The target was the RRM domain of C902.04, an uncharacterized RNA-binding protein from Schizosaccharomyces pombe. Its binding site combined a short stretch of helix, the loop that follows and neighboring strand residues, and the binder was a nanobody (VHH).

Target sequence: TALEVRNIPEEHFNEENIRSFFSKFGVLEKVELNPTHHSCVLEFTSHEAANNAWSSPEPIFNNRFIKIFWYNP

Starting nanobody: EVQLVESGGRLVRTGGSLRLSCAASGSTDSIYYVGWFRQAPGKEREVVALIRWSVGTTWHADFVKGRFTISRDNAKNTVYLQMNSLKPEDTAVYYCAALGEYDDTEYWGQGTQVTVSS

Numbering runs sequentially along each chain, rather than by an antibody scheme. The nanobody's CDR2 initially covered target Trp54 through Pro59, while CDR1 and CDR3 met target Asn7, Arg64, Phe65 and the strand from Lys67 to Phe69. All structures were predicted, and each outcome came from comparing computed interfaces, with nothing measured.

The first mutant changed binder Trp59 to Leu and was strongly disfavored by the calculation relative to the start. The CDR2 tryptophan had rested against target Pro57, Glu58 and Pro59, and with leucine no reliable complex was predicted. Aromatic rings stack well on prolines, and leucine probably could not replace that broad face.

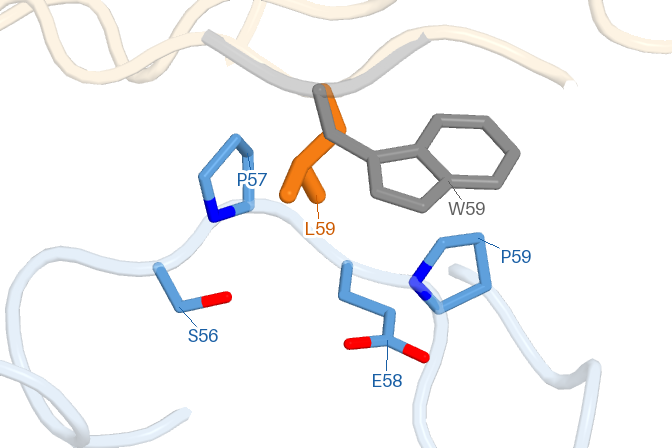
Binder Trp59 to Leu, overlaid on the earlier pose, with the old side chain gray, the new one orange, and target Ser56, Pro57, Glu58 and Pro59 blue. Each close-up shows one of several predicted models, with close polar atoms joined by dashes; only those that persist from model to model count as bonds in the text.

Combining the binder edits Val55 to Ile, Tyr102 to Asp and Thr105 to Asn gave a poorer predicted binder. Ile55 kept valine's contacts with target Trp54 and Ser55, but binder Arg52 lost target Ser56 and binder Thr57 lost target Pro57. The two CDR3 positions had little or no contact before or after, which pointed tentatively to CDR2.

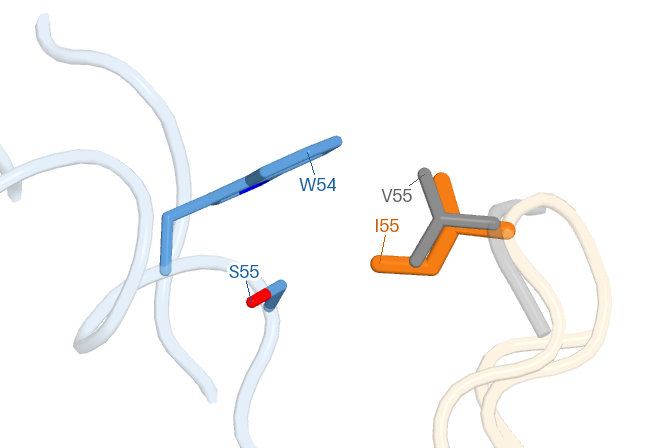
Binder Val55 to Ile in the triple mutant, beside target Trp54 and Ser55.

On its own, binder Val55 to Ile also underperformed in silico. It again touched target Trp54 and Ser55, and the same neighboring contacts disappeared. The extra methyl group may have nudged CDR2 away from a close fit against the helix.

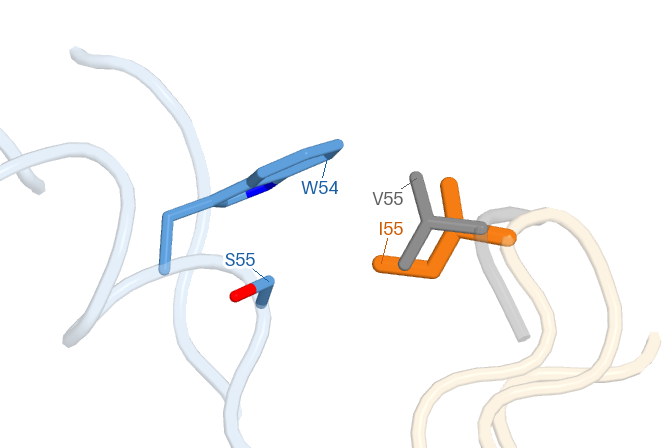
Binder Val55 to Ile alone, beside target Trp54 and Ser55.

Changing binder Thr58 to Ile left predicted binding about the same. Either residue only grazed target Pro57, so the added hydrophobic bulk apparently had little to bury against. Binder Arg52 shifted its packing from target Ser56 to Ser55, and the edit was not kept.

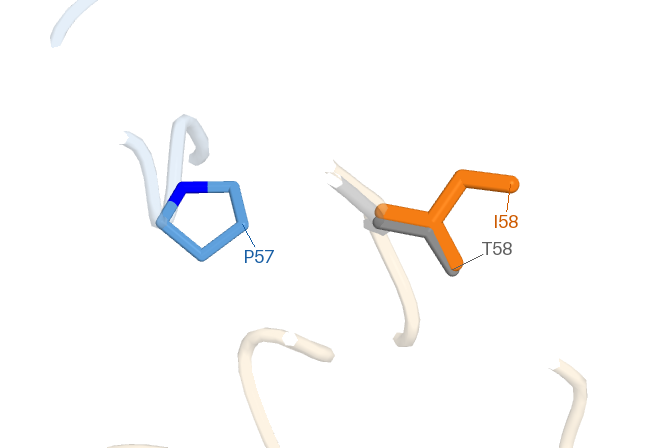
Binder Thr58 to Ile, near target Pro57.

A mutant carrying Tyr32 to His, Arg52 to Lys and Val55 to Trp was predicted to bind far worse. Binder Tyr32 had lain against target Lys67 and hydrogen-bonded to the Ile68 backbone, while the two CDR2 residues had covered target Trp54 through Pro57. The mutant could not be placed with confidence. A shorter ring at 32 or crowding at 55 was plausible, but the edits were not separated.

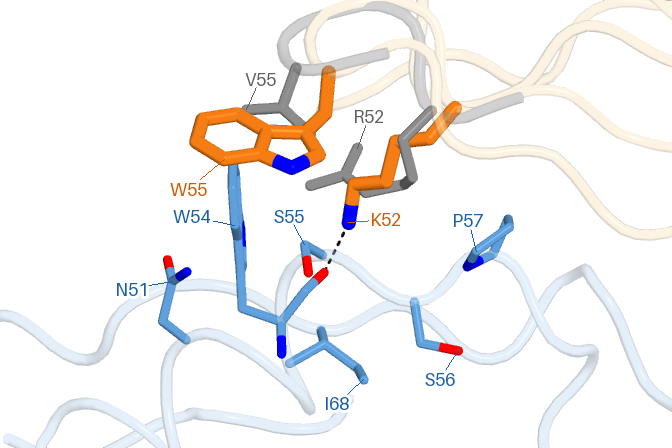
Binder Arg52 to Lys and Val55 to Trp, with target Trp54 through Pro57 and Ile68.

The calculation was essentially indifferent to binder Thr57 to Asn, which was not carried forward. Asparagine retained the contact with target Ser55 but not Pro57. Binder Arg52 and Glu101 also lost their packing on target Ser56 and Phe69, respectively, suggesting that these contacts had some slack.

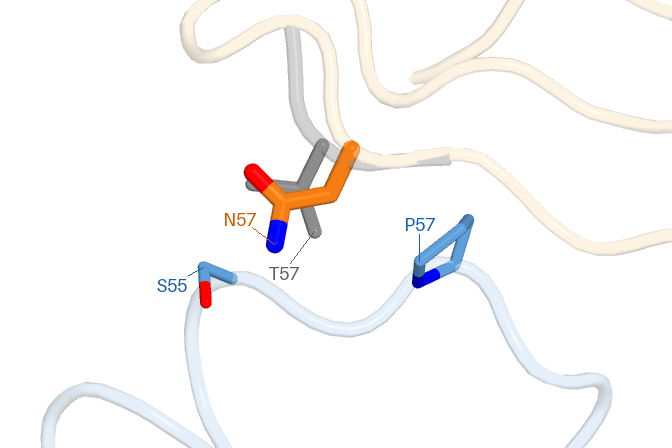
Binder Thr57 to Asn, beside target Ser55 and Pro57.

Together, the binder edits Tyr32 to Ile, Arg52 to Asn and Glu106 to Asp badly underperformed in silico. No dependable binding geometry emerged. Isoleucine lacked the hydroxyl that could reach the target Ile68 backbone, and the shorter residues at 52 and 106 may have weakened packing on target Ser56 and Pro57 and the salt bridge to target Arg64. No single edit could be blamed.

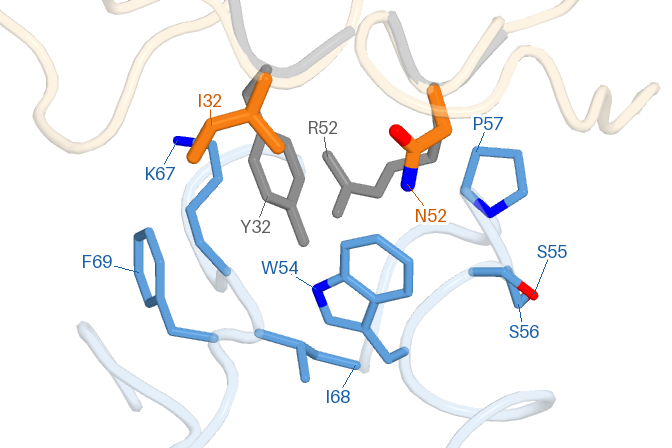
Binder Arg52 to Asn and Tyr32 to Ile, with target Trp54 through Pro57 and Lys67 through Phe69.

Binder Tyr102 to Asp alone made no appreciable difference to predicted binding. Both residues merely brushed target Lys67, and the new negative charge gained no salt bridge. The starting nanobody remained the best design so far.

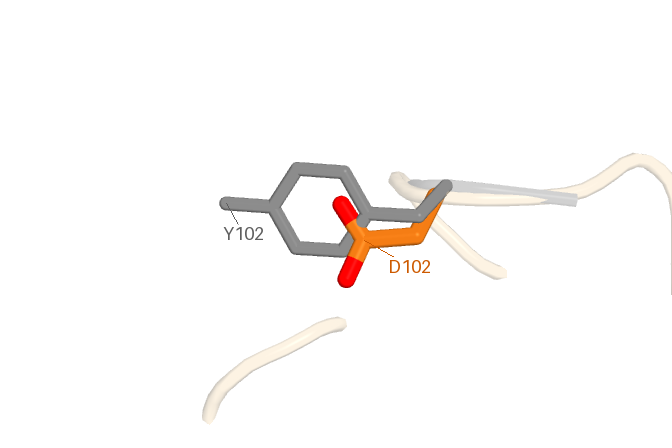
Binder Tyr102 to Asp, with no target residue near enough to be drawn.

The mutant with Arg52 to Ser, Gly100 to Asn and Tyr102 to Phe was a much poorer predicted binder. Its position on the target was uncertain. Serine may have been too small to replace binder Arg52 against target Ser56 and Pro57. Binder Gly100 had hydrogen-bonded to target Lys67 through its backbone, an arrangement that adding a side chain could also have distorted.

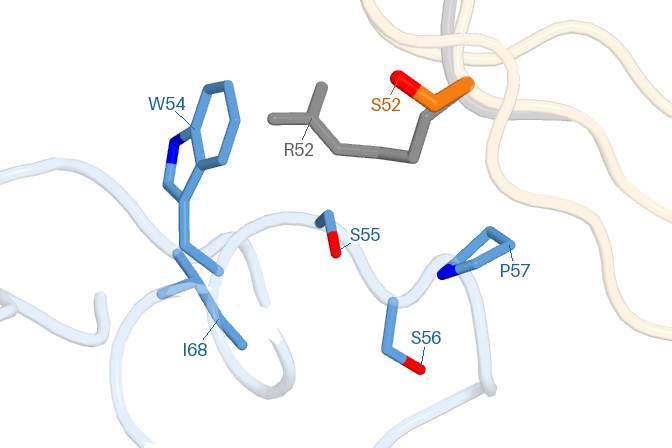
Binder Arg52 to Ser, overlaid on the earlier pose, with target Trp54 through Pro57 and Ile68.

Binder Glu106 to Thr was favored by the calculation and became the best design so far. Glutamate's salt bridge to target Arg64 gave way to a hydrogen bond, with packing retained on Arg64 but lost on Phe65. Meanwhile, binder Tyr33 gained a hydrogen bond to the target Arg64 backbone, and binder Asp104 reached target Phe65. The smaller residue perhaps let its neighbors settle closer.

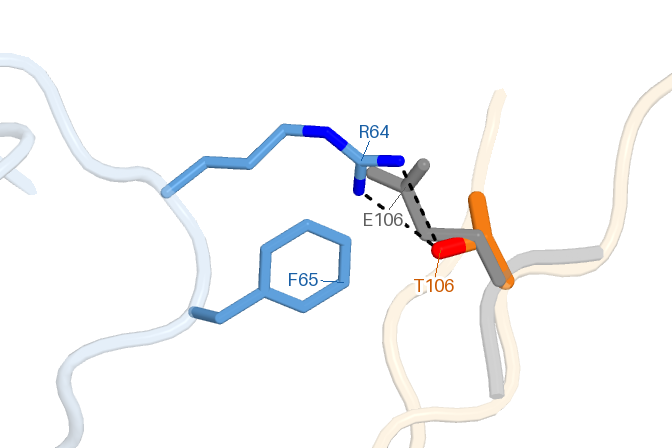
Binder Glu106 to Thr, beside target Arg64 and Phe65.

Adding the CDR2 edits Arg52 to Leu, Ser54 to Arg and Gly56 to Asn produced a better predicted binder, and all three were kept. Binder Ser54 had scarcely reached the target, whereas Arg54 lay against target Trp54 and hydrogen-bonded to the backbones of target Trp54 and Ile68. Binder Leu52 touched only target Ser55, giving up arginine's bond to the Trp54 backbone and its wider packing, and binder Asn56 made no lasting contact. Binder Tyr32 gained target Phe69 and binder Thr57 bonded to the target Ser55 backbone, though binder Asp104 lost target Phe65. Arginine suits exposed backbone carbonyls and seemed better placed at 54.

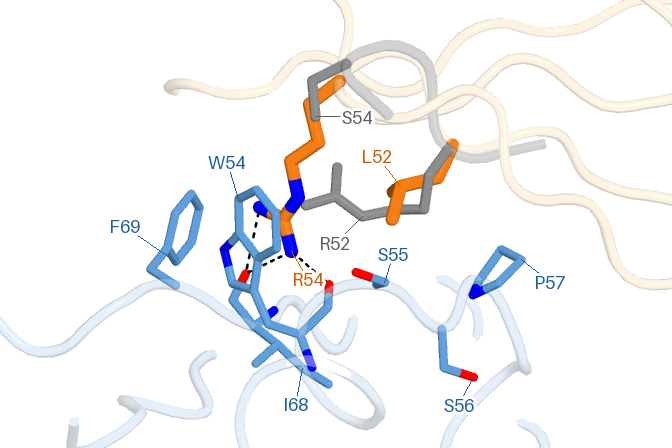
Binder Arg52 to Leu and Ser54 to Arg, with target Trp54 through Pro57, Ile68 and Phe69.

The next mutant, with Asp104 to Met, Thr105 to Tyr and Thr106 back to Glu, outperformed that design in silico and replaced it. Binder Met104 packed against target Asn7, where aspartate had made a hydrogen bond along with a salt bridge to target Lys67. Binder Glu106 regained its salt bridge to target Arg64 and its contact with Phe65, while position 105 stayed off the interface. Binder Leu52 picked up target Pro57, and binder Tyr33 lost its backbone bond to target Arg64. Methionine may have been less costly to bury than a charge, but the contacts did not clearly explain the gain.

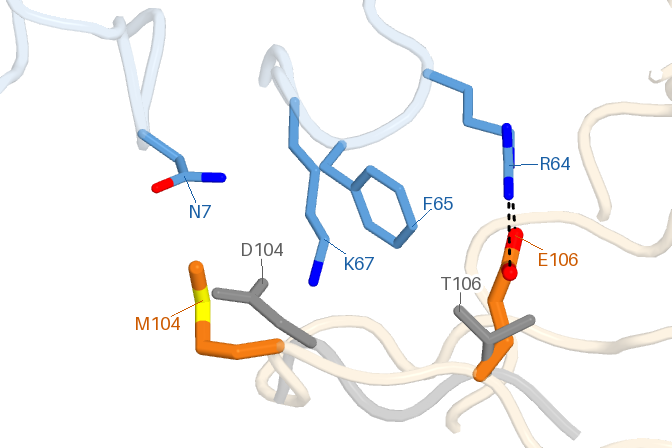
Binder Asp104 to Met and Thr106 to Glu, with target Asn7, Arg64, Phe65 and Lys67.

With Gly100 to Ile, Glu101 to Arg and Asp103 to Leu, the nanobody was predicted to bind far worse than the best design so far. All three original residues had directed backbone hydrogen bonds at target Lys67, and the mutant yielded no trustworthy complex. Losing the glycine may have reshaped the loop, while removing two acids and adding an arginine probably made it less welcoming to a lysine.

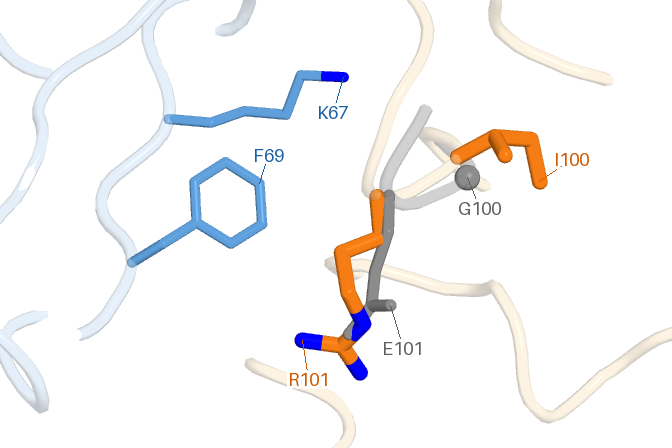
Binder Glu101 to Arg and Gly100 to Ile, beside target Lys67 and Phe69.

Binder Arg54 to Met was disfavored by the calculation. Methionine made no persistent contact, forfeiting the packing on target Trp54 and the backbone bonds to Trp54 and Ile68. Binder Leu50 also lost target Pro59, although binder Met104 gained target Phe65. Length alone seemed insufficient at 54 without hydrogen-bond donors.

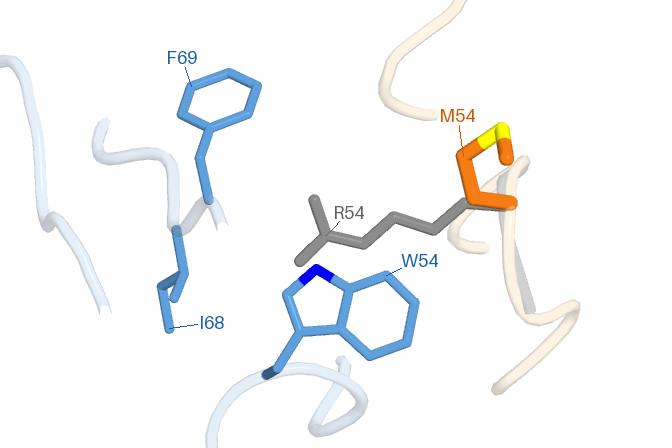
Binder Arg54 to Met, with target Trp54, Ile68 and Phe69.

A mutant combining Tyr32 to Arg, Leu50 to Tyr and Tyr102 to Trp underperformed by a wide margin in silico. It found no well-defined placement. Binder Tyr32 had engaged target Lys67 through Phe69, Leu50 had touched target Pro59, and Tyr102 had been peripheral. A positive charge beside target Lys67 or excess bulk at 50 could each have contributed.

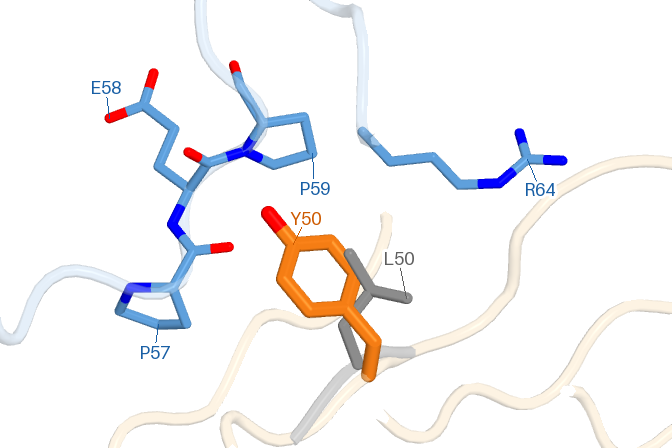
Binder Leu50 to Tyr, overlaid on the earlier pose, with target Pro57, Glu58, Pro59 and Arg64.

The single framework edit Leu50 to Phe gave a far poorer predicted binder. Phenylalanine touched target Pro57 as well as Pro59, but binder Trp59 lost target Glu58. The larger ring probably disturbed the tryptophan's fit, although such modest contact changes did not fully account for so large a drop.

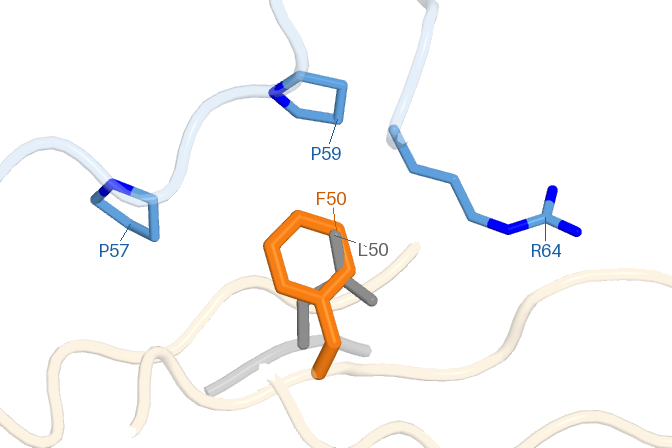
Binder Leu50 to Phe, beside target Pro57, Pro59 and Arg64.

Reverting binder Leu52 to Arg was heavily disfavored by the calculation. Arg52 hydrogen-bonded to the target Trp54 backbone, while binder Arg54 lost both its bond and its packing there. Binder Tyr32 also lost target Phe69, and new contacts from binder Tyr102 and Met104 did not compensate. The two arginines appeared to compete for one site, and may have repelled each other.

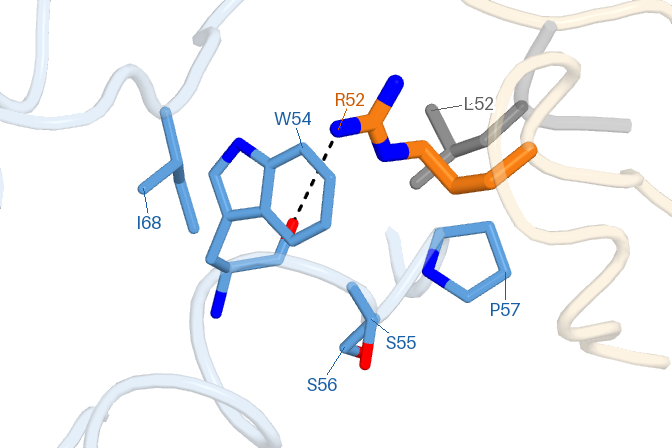
Binder Leu52 to Arg, with target Trp54 through Pro57 and Ile68.

The mutant bearing Val55 to Met, Leu99 to Tyr and Glu106 to Asp was predicted to bind much worse. Binder Met55 and Asp106 preserved their predecessors' contacts, but Tyr99 kept only target Phe65, losing Lys67, and binder Tyr33 lost a hydrogen bond to target Arg64. Tyrosine may have fitted poorly beside the lysine, though none of these edits was tested alone.

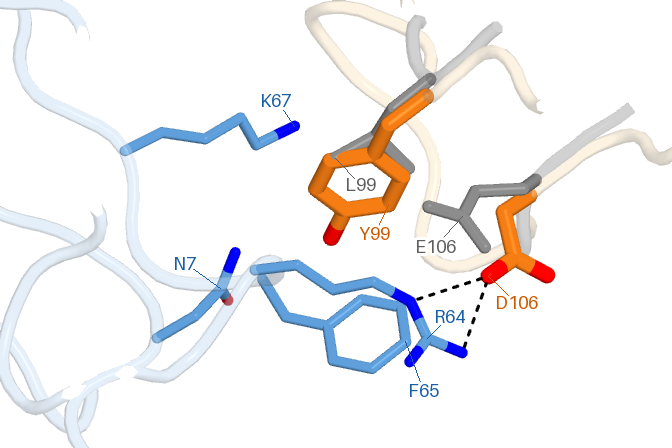
Binder Leu99 to Tyr and Glu106 to Asp, with target Asn7, Arg64, Phe65 and Lys67.

Introduced together, the binder edits Leu52 to Arg, Arg54 to Ser and Thr58 to Pro underperformed in silico. Binder Arg52 bonded to the target Trp54 backbone, but Ser54 hardly reached that tryptophan and the bond from 54 to target Ile68 was gone. Position 58 still only skimmed target Pro57, while binder Thr57 lost its bond to target Ser55. The drop was smaller than for Leu52 to Arg alone, consistent with paired arginines being particularly unfavorable.

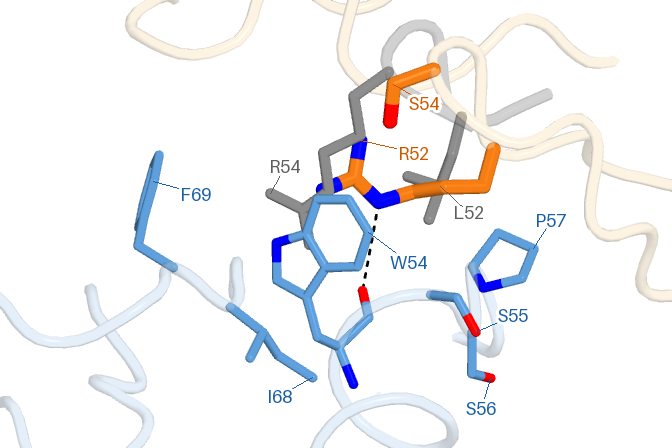
Binder Leu52 to Arg and Arg54 to Ser, with target Trp54 through Pro57, Ile68 and Phe69.

The best design overall carried Arg52 to Leu, Ser54 to Arg, Gly56 to Asn, Asp104 to Met and Thr105 to Tyr, with position 106 back at its original glutamate. It was predicted to bind far better than the start, with a confidently modelled interface.

Final nanobody: EVQLVESGGRLVRTGGSLRLSCAASGSTDSIYYVGWFRQAPGKEREVVALILWRVNTTWHADFVKGRFTISRDNAKNTVYLQMNSLKPEDTAVYYCAALGEYDMYEYWGQGTQVTVSS

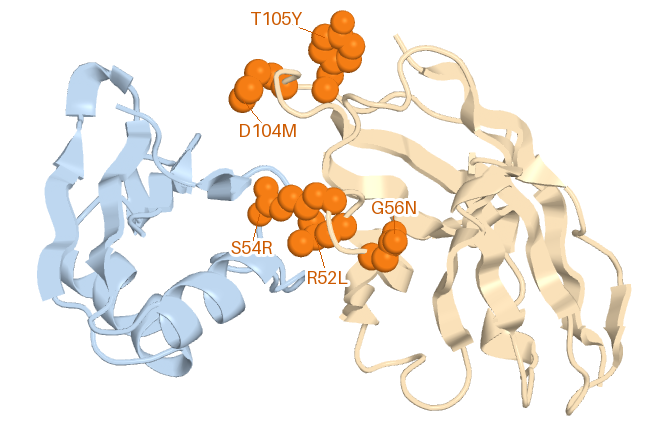
The whole final complex, with the target pale blue, the binder pale orange and side chains that differ from the start as orange spheres.

Against target Pro57 through Pro59, the predictions favored a broad aromatic at binder position 59, supported by leucine at 50. At the target helix, they favored compact Val55 and a single arginine, at binder position 54 beside Leu52, bridging the backbones of target Trp54 and Ile68.

Around target Lys67, the favored binder offered Tyr32, Leu99 and the backbone of a glycine-containing, acidic CDR3 at 100, 101 and 103. Target Arg64 was met by binder Tyr33, Phe37 and a polar partner at 106, where threonine and glutamate each served in different settings. Binder Asn56, Met104 and Tyr105 arrived only in combinations, so their individual value remained unknown, while 57, 58 and 102 tolerated the single edits tried.

The predictions argued against shrinking binder Trp59, enlarging Leu50 or Val55, removing the hydrogen-bond donors at 54, or placing arginines at both 52 and 54. On the weaker evidence of combined edits, they also discouraged replacing binder Tyr32 or remodelling the loop around target Lys67.